# Minibinder variants against sarcosine oxidase subunit gamma

The target was sarcosine oxidase subunit gamma from Aurantimonadaceae.

Target sequence: MLEVNLARRAPAIHLDARAIAGPVKITLQPSSGRLSFRAKQKAIAGSTEVAGFTVDGPVNSRRENLGLASLRLGPDEWMFLCDESETEAVVANVSRSLDNVAHSLVDVSHRDVTFEVTGKDAEAVINSGCPLDLSLSAFPVGSATRTVLGKTEIVLARITEITWRVTCWRSFGSYVQGYLADAALDFA

Starting binder: MTEDQKIVKELAKKANTLGEFLELLVDYLDKTTNLSSEEFRKKASRLWDLYQEYRAENYDEFFNR

This is the structural model for those sequences.
Amino acid sequence: MLEVNLARRAPAIHLDARAIAGPVKITLQPSSGRLSFRAKQKAIAGSTEVAGFTVDGPVNSRRENLGLASLRLGPDEWMFLCDESETEAVVANVSRSLDNVAHSLVDVSHRDVTFEVTGKDAEAVINSGCPLDLSLSAFPVGSATRTVLGKTEIVLARITEITWRVTCWRSFGSYVQGYLADAALDFA
Amino acid sequence: MTEDQKIVKELAKKANTLGEFLELLVDYLDKTTNLSSEEFRKKASRLWDLYQEYRAENYDEFFNR
Repeated sequence: MLEVNLARRAPAIHLDARAIAGPVKITLQPSSGRLSFRAKQKAIAGSTEVAGFTVDGPVNSRRENLGLASLRLGPDEWMFLCDESETEAVVANVSRSLDNVAHSLVDVSHRDVTFEVTGKDAEAVINSGCPLDLSLSAFPVGSATRTVLGKTEIVLARITEITWRVTCWRSFGSYVQGYLADAALDFA
Repeated sequence: MTEDQKIVKELAKKANTLGEFLELLVDYLDKTTNLSSEEFRKKASRLWDLYQEYRAENYDEFFNR
């Protein structure tokens, strides 16, 4: 009986897991814990962390603390990232930490996919479909924002000078992967 | 209020999502300027930053929609 339920937990979409070869590498990332967190900034003012996630970074920052990453995407909005196996514990820890604080926490782990885009030309590849200034001076390492790539909304983070993470809804994964692969051909 | 802040406020009234705001911002800059790609992106990022400040100052208006 229980074995049937376990077999049905595979991802509903099938993306090309193969890395795109060339000077700009595009790699579908494995499943991870992704939690959409919202709270009024006044309600958590003075807190540096929520359940191990940094929450006092500036808007449009990515911070990491002992494997727990937070992207501050707006004044009252964060994306919390963790190892997939830790997701249930993280949900419990956040709820406990903020028991008397109005907030929302939504598990979006299965609704999003992430591509790692790496290479000296990765910035230019992403900027071909993104209207923002992605230079190091304007979008340094540790920056994160909601933006667009072509016609699709994404969450964009700069991990190193040449390594980026591009997150989108699963249903747009093939579009995003194809966009990045096509743009990367200009640099092959 | 600066000219850029006025532009952001007007575009924000027309957009229901962040993606729509960015489309309107790009369309605005394409129609009203003749900037190089570099200067276009710098201006777009300035307007984007102002939009996020505007959203922060007007949170209830945006998140109740």

All structures and binding outcomes here were predicted by computation, and none was checked by experiment.

## Helix 2 and the C-terminal end of the binder

Round 1 changed the binder's Val26 to Ile, and predicted binding was weaker than for the starting design, which remained the current lead. Both side chains rested against the target's Pro131 from helix 2. The extra methyl group found no new partner, so the site may simply have suited the smaller valine.

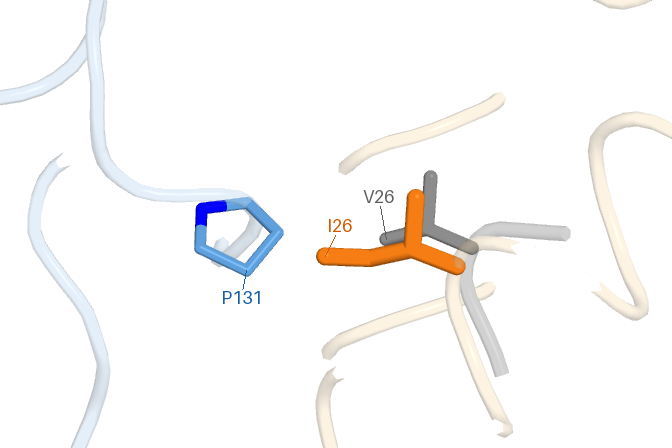
Val26 to Ile beside target Pro131, with the old side chain in gray, the new one in orange and the target residue in blue. Only one of the repeated predictions is pictured each time, with dashes for its possible hydrogen bonds; the description keeps to bonds found in a majority of the models.

In round 2, Tyr59 to Pro in helix 4 was predicted to be helpful and was carried forward. Tyrosine had lain against target Lys40 and Asp76, whereas proline only grazed Asp76. The gains came in helix 3: the binder's Arg55 met target Pro75, and its Gln52 traded a hydrogen bond to target Asn60 for one to the Leu73 backbone, plus contact with Val59. Proline restricts the backbone and may have helped by repositioning this neighboring stretch.

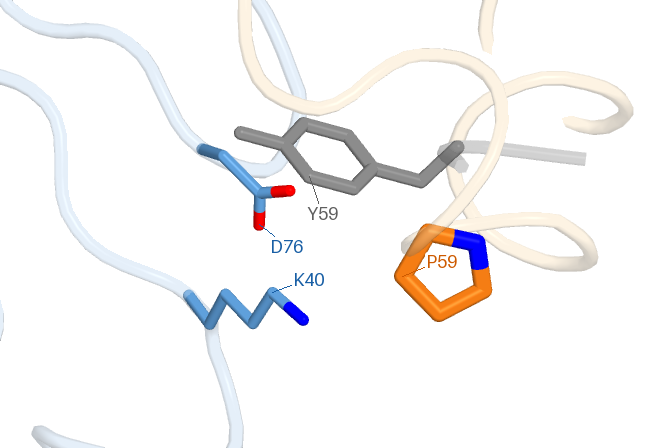
Tyr59 to Pro, with target Lys40 and Asp76.

Round 3 mutated the binder's last residue, Arg65, to Gln, which was expected to reduce affinity sharply and was dropped. Arginine had brushed target Arg38 and Glu77, while glutamine made no lasting contact, although binder Gln52 regained its hydrogen bond to target Asn60. Losing a positive charge near Glu77 may have mattered, but such faint contacts did not explain so large an effect.

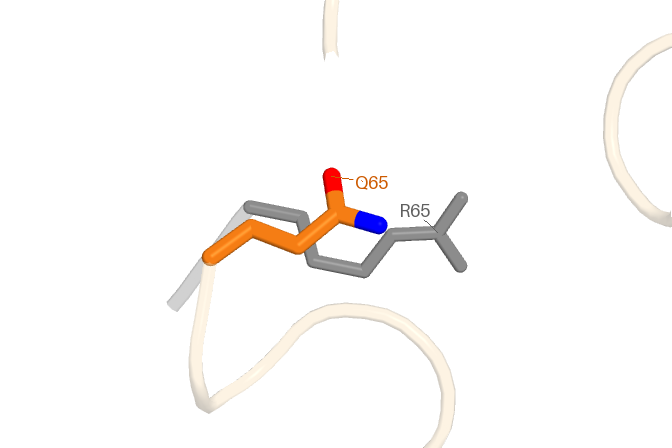
Arg65 to Gln, with the earlier binder superposed on the new pose.

Phe63 to Met, in round 4, was predicted to be harmless but no improvement, so the current lead stayed. From helix 4, the ring had covered target Arg38, Ala39, Lys40 and Asp76, and methionine held none of them steadily. Binder Gln52 also switched from target Val59 and Leu73 back to Asn60. The ring apparently contributed less than its contacts suggested.

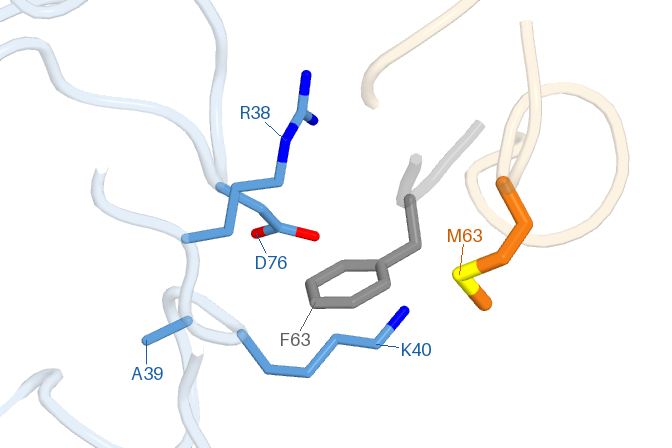
Phe63 to Met, with target Arg38, Ala39, Lys40 and Asp76.

Round 5 tried Leu22 to Ser, which made predicted binding far weaker and was not kept. Leucine had reached from helix 2 to Thr147 and Val148 on a target strand, and the serine variant could not be placed reliably on the target. A small polar side chain probably could not replace that nonpolar contact.

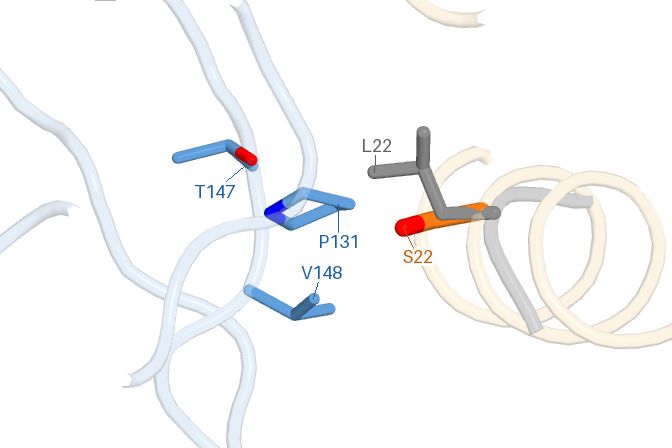
Leu22 to Ser, overlaid on the earlier pose, with target Pro131, Thr147 and Val148.

Round 6 combined Leu18 to Pro with Arg65 to Lys. The pair was expected to enhance affinity, and both entered the current lead. In helix 2, position 18 lost its contact with target Arg146, and Gly19 lost its backbone hydrogen bond to target Glu153. At the other end, binder Lys65 made a backbone hydrogen bond to target Arg38, and binder Arg55 gained a salt bridge with target Glu77. These gains may have outweighed the losses, but neither mutation was tested alone.

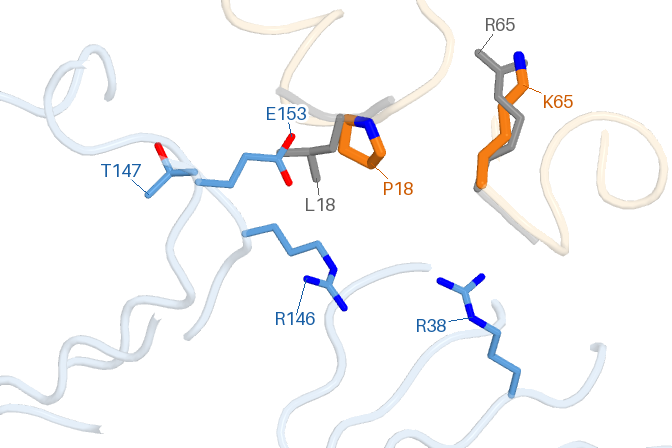
Leu18 to Pro and Arg65 to Lys, with target Arg38, Arg146, Thr147 and Glu153.

In round 7, Leu22 to Asp was predicted to be very harmful and was discarded. Leucine had sat against target Thr147, and with aspartate no dependable binding mode emerged. Burying a carboxylate is costly, and as with serine, the result suggested a need for a hydrophobic side chain.

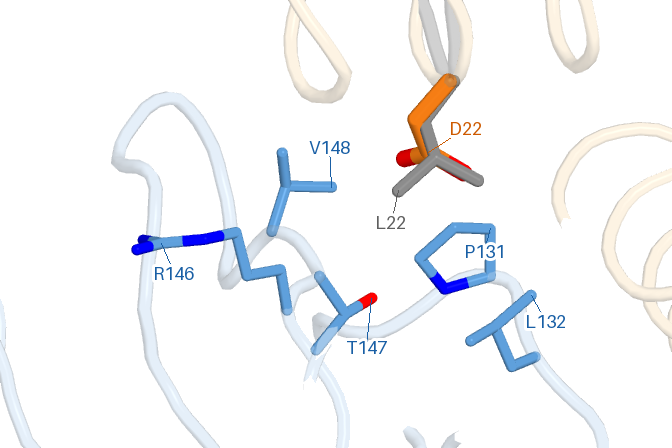
Leu22 to Asp, overlaid on the earlier pose, with target Pro131, Leu132 and Arg146 to Val148.

## Helices 3 and 4 of the binder

Round 8 paired Ser45 to His with Phe63 to Asp. Predicted binding was much weaker, and neither was retained. Ser45 had hydrogen-bonded to the backbone of target Asp133, while Phe63 had made a backbone hydrogen bond to target Arg38 alongside its ring contacts. The variant's placement was uncertain. Histidine may have crowded its site, or aspartate may have been repelled by target Asp76, but the two effects could not be separated.

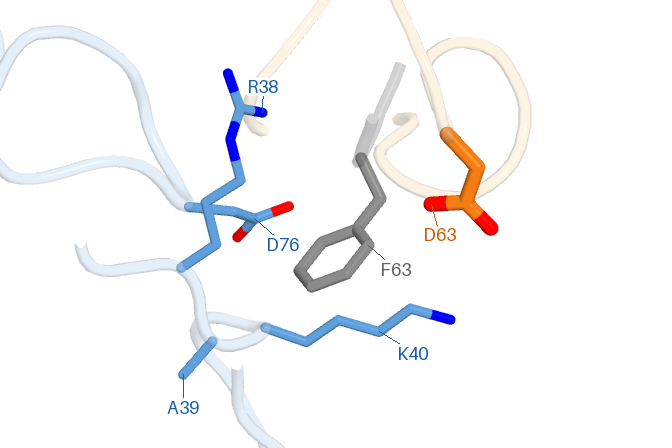
Phe63 to Asp, overlaid on the earlier pose, with target Arg38, Ala39, Lys40 and Asp76.

The round 9 mutation, Phe62 to Gly, was expected to reduce affinity and was set aside. Phe62 had only skimmed target Arg38, and glycine had no stable partner. However, binder Phe63 also lost its hold on Arg38, and binder Thr17 its hydrogen bond to target Glu153. New contacts from binder Leu22 to target Val148 and from binder Arg41 to target Pro131 did not compensate. Glycine, a poor helix former, may have loosened helix 4.

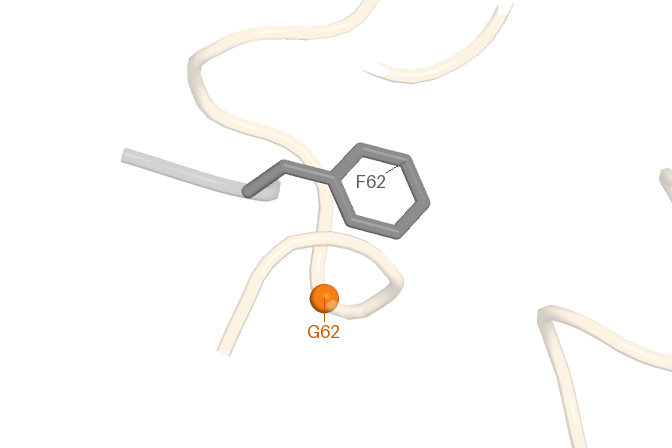
Phe62 to Gly, with the earlier binder superposed on the new pose.

Round 10 changed Arg55 to Phe, and predicted binding fell far below that of the current lead. Despite lying near the like charge of target Arg38, this helix 3 arginine had leaned on target Pro75 and paired with Glu77. Phenylalanine kept neither interaction. Binder Gln52 also let go of target Val59 and Leu73, and binder Phe63 lost its hydrogen bond to Arg38, though the bond from binder Gly19 to target Glu153 returned.

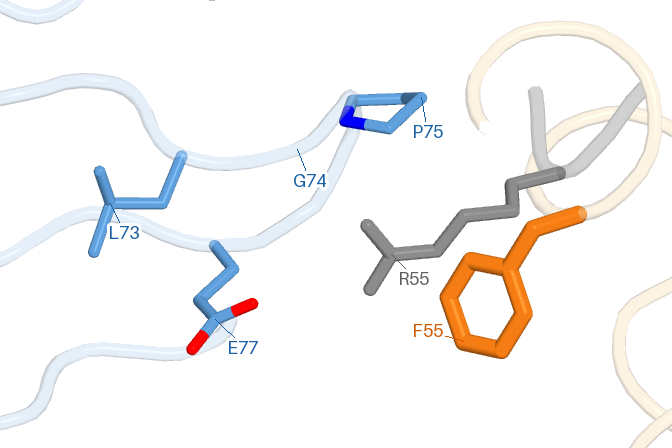
Arg55 to Phe, with target Leu73, Gly74, Pro75 and Glu77.

Arg55 to Tyr, in round 11, was also predicted to be harmful, though less severely, and arginine stayed. Tyrosine likewise found no steady partner and brought the same changes elsewhere, plus contact between binder Leu22 and target Val148. Together, the two aromatic variants suggested that the site near target Glu77 favored a flexible, positively charged side chain over a ring.

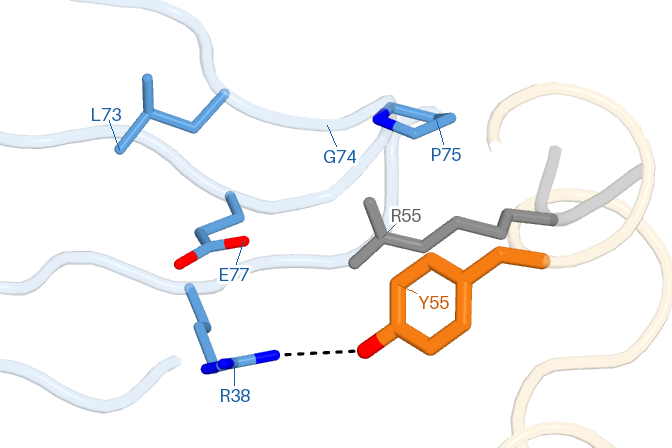
Arg55 to Tyr, with target Arg38, Leu73, Gly74, Pro75 and Glu77.

Round 12 made two mutations, Gln52 to Val and Phe63 to Glu, which together were expected to reduce affinity greatly and were left behind. Gln52 had touched target Val59 and hydrogen-bonded to Asn60 and the Leu73 backbone, while Phe63 had covered the patch around target Lys40 and Asp76. The variant had no trustworthy pose. Valine's side chain cannot form hydrogen bonds, and glutamate would bring negative charge toward Asp76, so either or both could have been responsible.

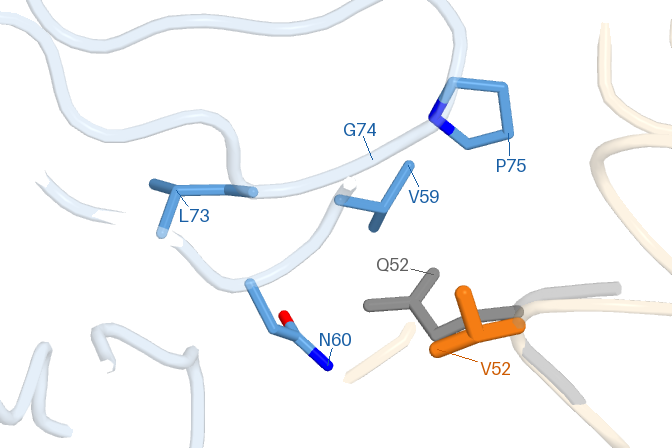
Gln52 to Val, with target Val59, Asn60 and Leu73 to Pro75.

## The target's Leu132 loop and Thr147 strand

In round 13, Leu25 to Met gave stronger predicted binding and joined the current lead. Leucine had made no persistent target contact from helix 2, whereas methionine just reached target Leu132. Binder Trp48 gained contact with target Arg146, and binder Thr17 lost its hydrogen bond to target Glu153. With so light a direct contact, the benefit may have come from the flexible methionine letting nearby side chains settle.

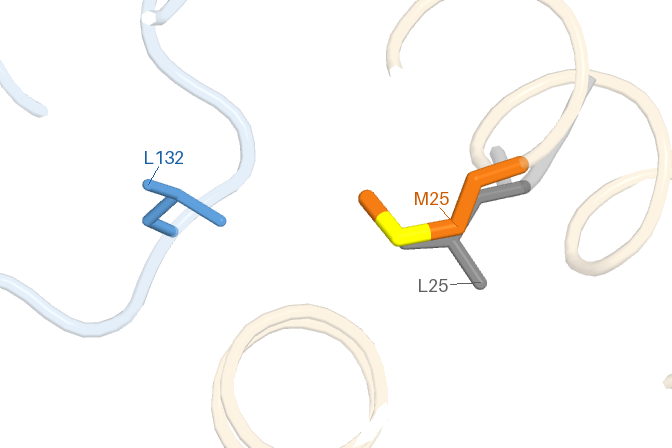
Leu25 to Met, with target Leu132.

Round 14 tested Arg41 to Val, which was predicted to be very harmful and was not adopted. From helix 3, arginine had hydrogen-bonded to the backbone of target Asn127 and lain along Asn127, Leu132 and Asp133. With valine, the binder could not be positioned with confidence. A short, branched side chain presumably supplied neither the reach nor the hydrogen bond.

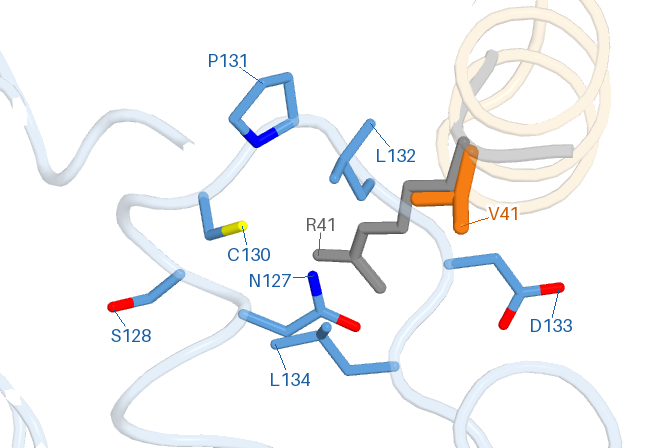
Arg41 to Val, overlaid on the earlier pose, with target Asn127, Ser128 and Cys130 to Leu134.

Arg41 to Gly followed in round 15, with weaker predicted binding than the current lead. Glycine made only glancing contact with target Pro131, and the binder shifted. Its Pro18 met target Glu77 and its Leu22 met target Arg146 and Glu153, while its Val26, Ser45 and Trp48 lost contacts with the target loop from Pro131 to Asp133. Arginine thus appeared to anchor the pose, though why glycine cost less than valine was unclear.

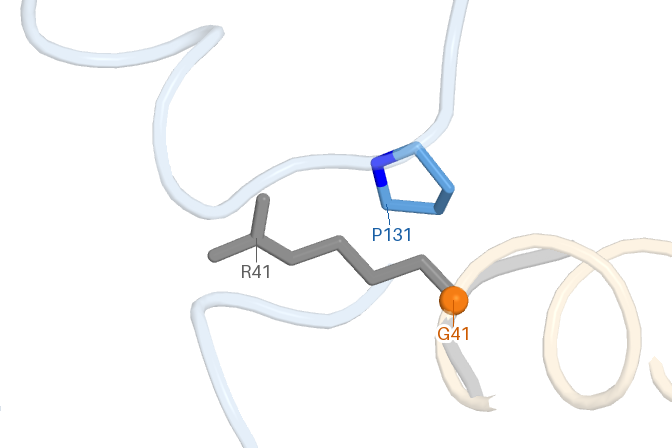
Arg41 to Gly near target Pro131, with the earlier binder superposed on the new pose.

Round 16 changed Ser45 to Asn, a mutation expected to reduce affinity, so serine remained. Asparagine preserved the hydrogen bond to the backbone of target Asp133 and added contact with Leu132 and Asp133. The contacts did not account for the loss, although the larger side chain may have fitted awkwardly against the loop.

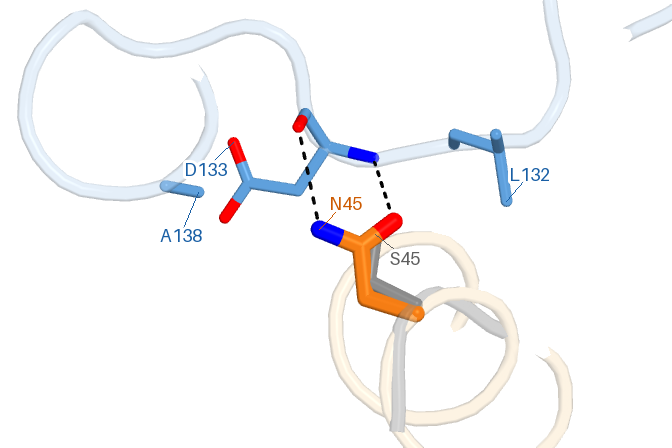
Ser45 to Asn, with target Leu132, Asp133 and Ala138.

With Leu22 to Met in round 17, predicted binding was weaker, and the current lead stood. Leucine had contacted target Thr147, and methionine added Arg146 and Glu153 as the pose moved. Binder Pro18 met target Arg38 and Glu77, and binder Glu23 met target Trp169, but binder Val26 left target Pro131 and binder Arg41 left target Asn127. Hydrophobicity alone seemed insufficient, and leucine's shape probably mattered too.

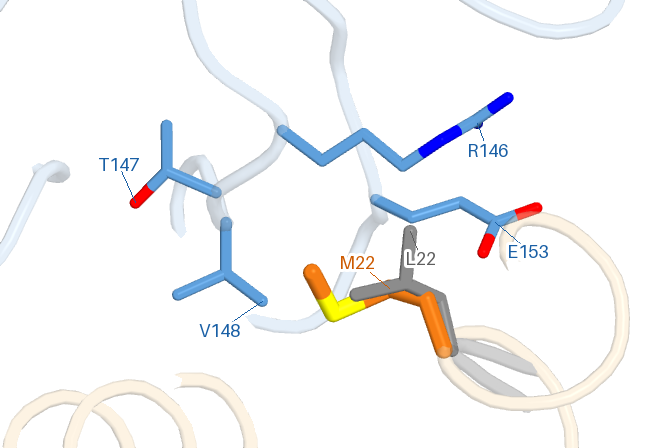
Leu22 to Met near target Arg146, Thr147, Val148 and Glu153, with the earlier binder superposed on the new pose.

## The whole interface

The best design overall came from round 13 and carried Leu18 to Pro, Leu25 to Met, Tyr59 to Pro and Arg65 to Lys. Its interface was modelled with confidence, and its predicted binding was far stronger than that of the starting design.

Final binder: MTEDQKIVKELAKKANTPGEFLELMVDYLDKTTNLSSEEFRKKASRLWDLYQEYRAENPDEFFNK

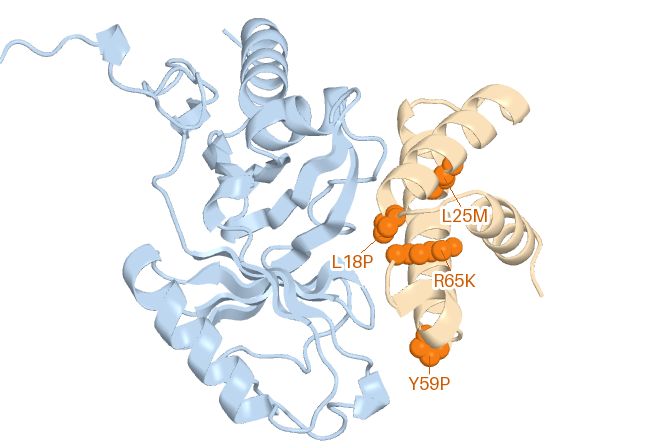
The final complex, with the target in pale blue, the binder in pale orange and the side chains that differ from the start as orange spheres.

Around the target's Leu132 loop and Thr147 strand, the predictions favored a binder with hydrophobic Leu22, compact Val26, flexible Met25, long hydrogen-bonding Arg41 and small Ser45. The binder's Trp48 bridged that loop and strand, including a hydrogen bond to target Thr145, but was never varied.

Around target Arg38 and Glu77, they favored positive charge at binder position 55 and probably 65, with proline at 59. Binder Gln52 supplied hydrogen bonds, Ala56 met target Pro75 and Asp60 paired with target Lys40, though none was tested alone. Binder position 63 accepted phenylalanine or methionine, and acidic residues there appeared only in unfavorable double mutants.

The predictions argued against small polar or acidic residues, and even methionine, at binder position 22. They also disfavored extra bulk at 26 or 45, short side chains at 41, aromatic rings at 55, glycine at 62 and glutamine at 65.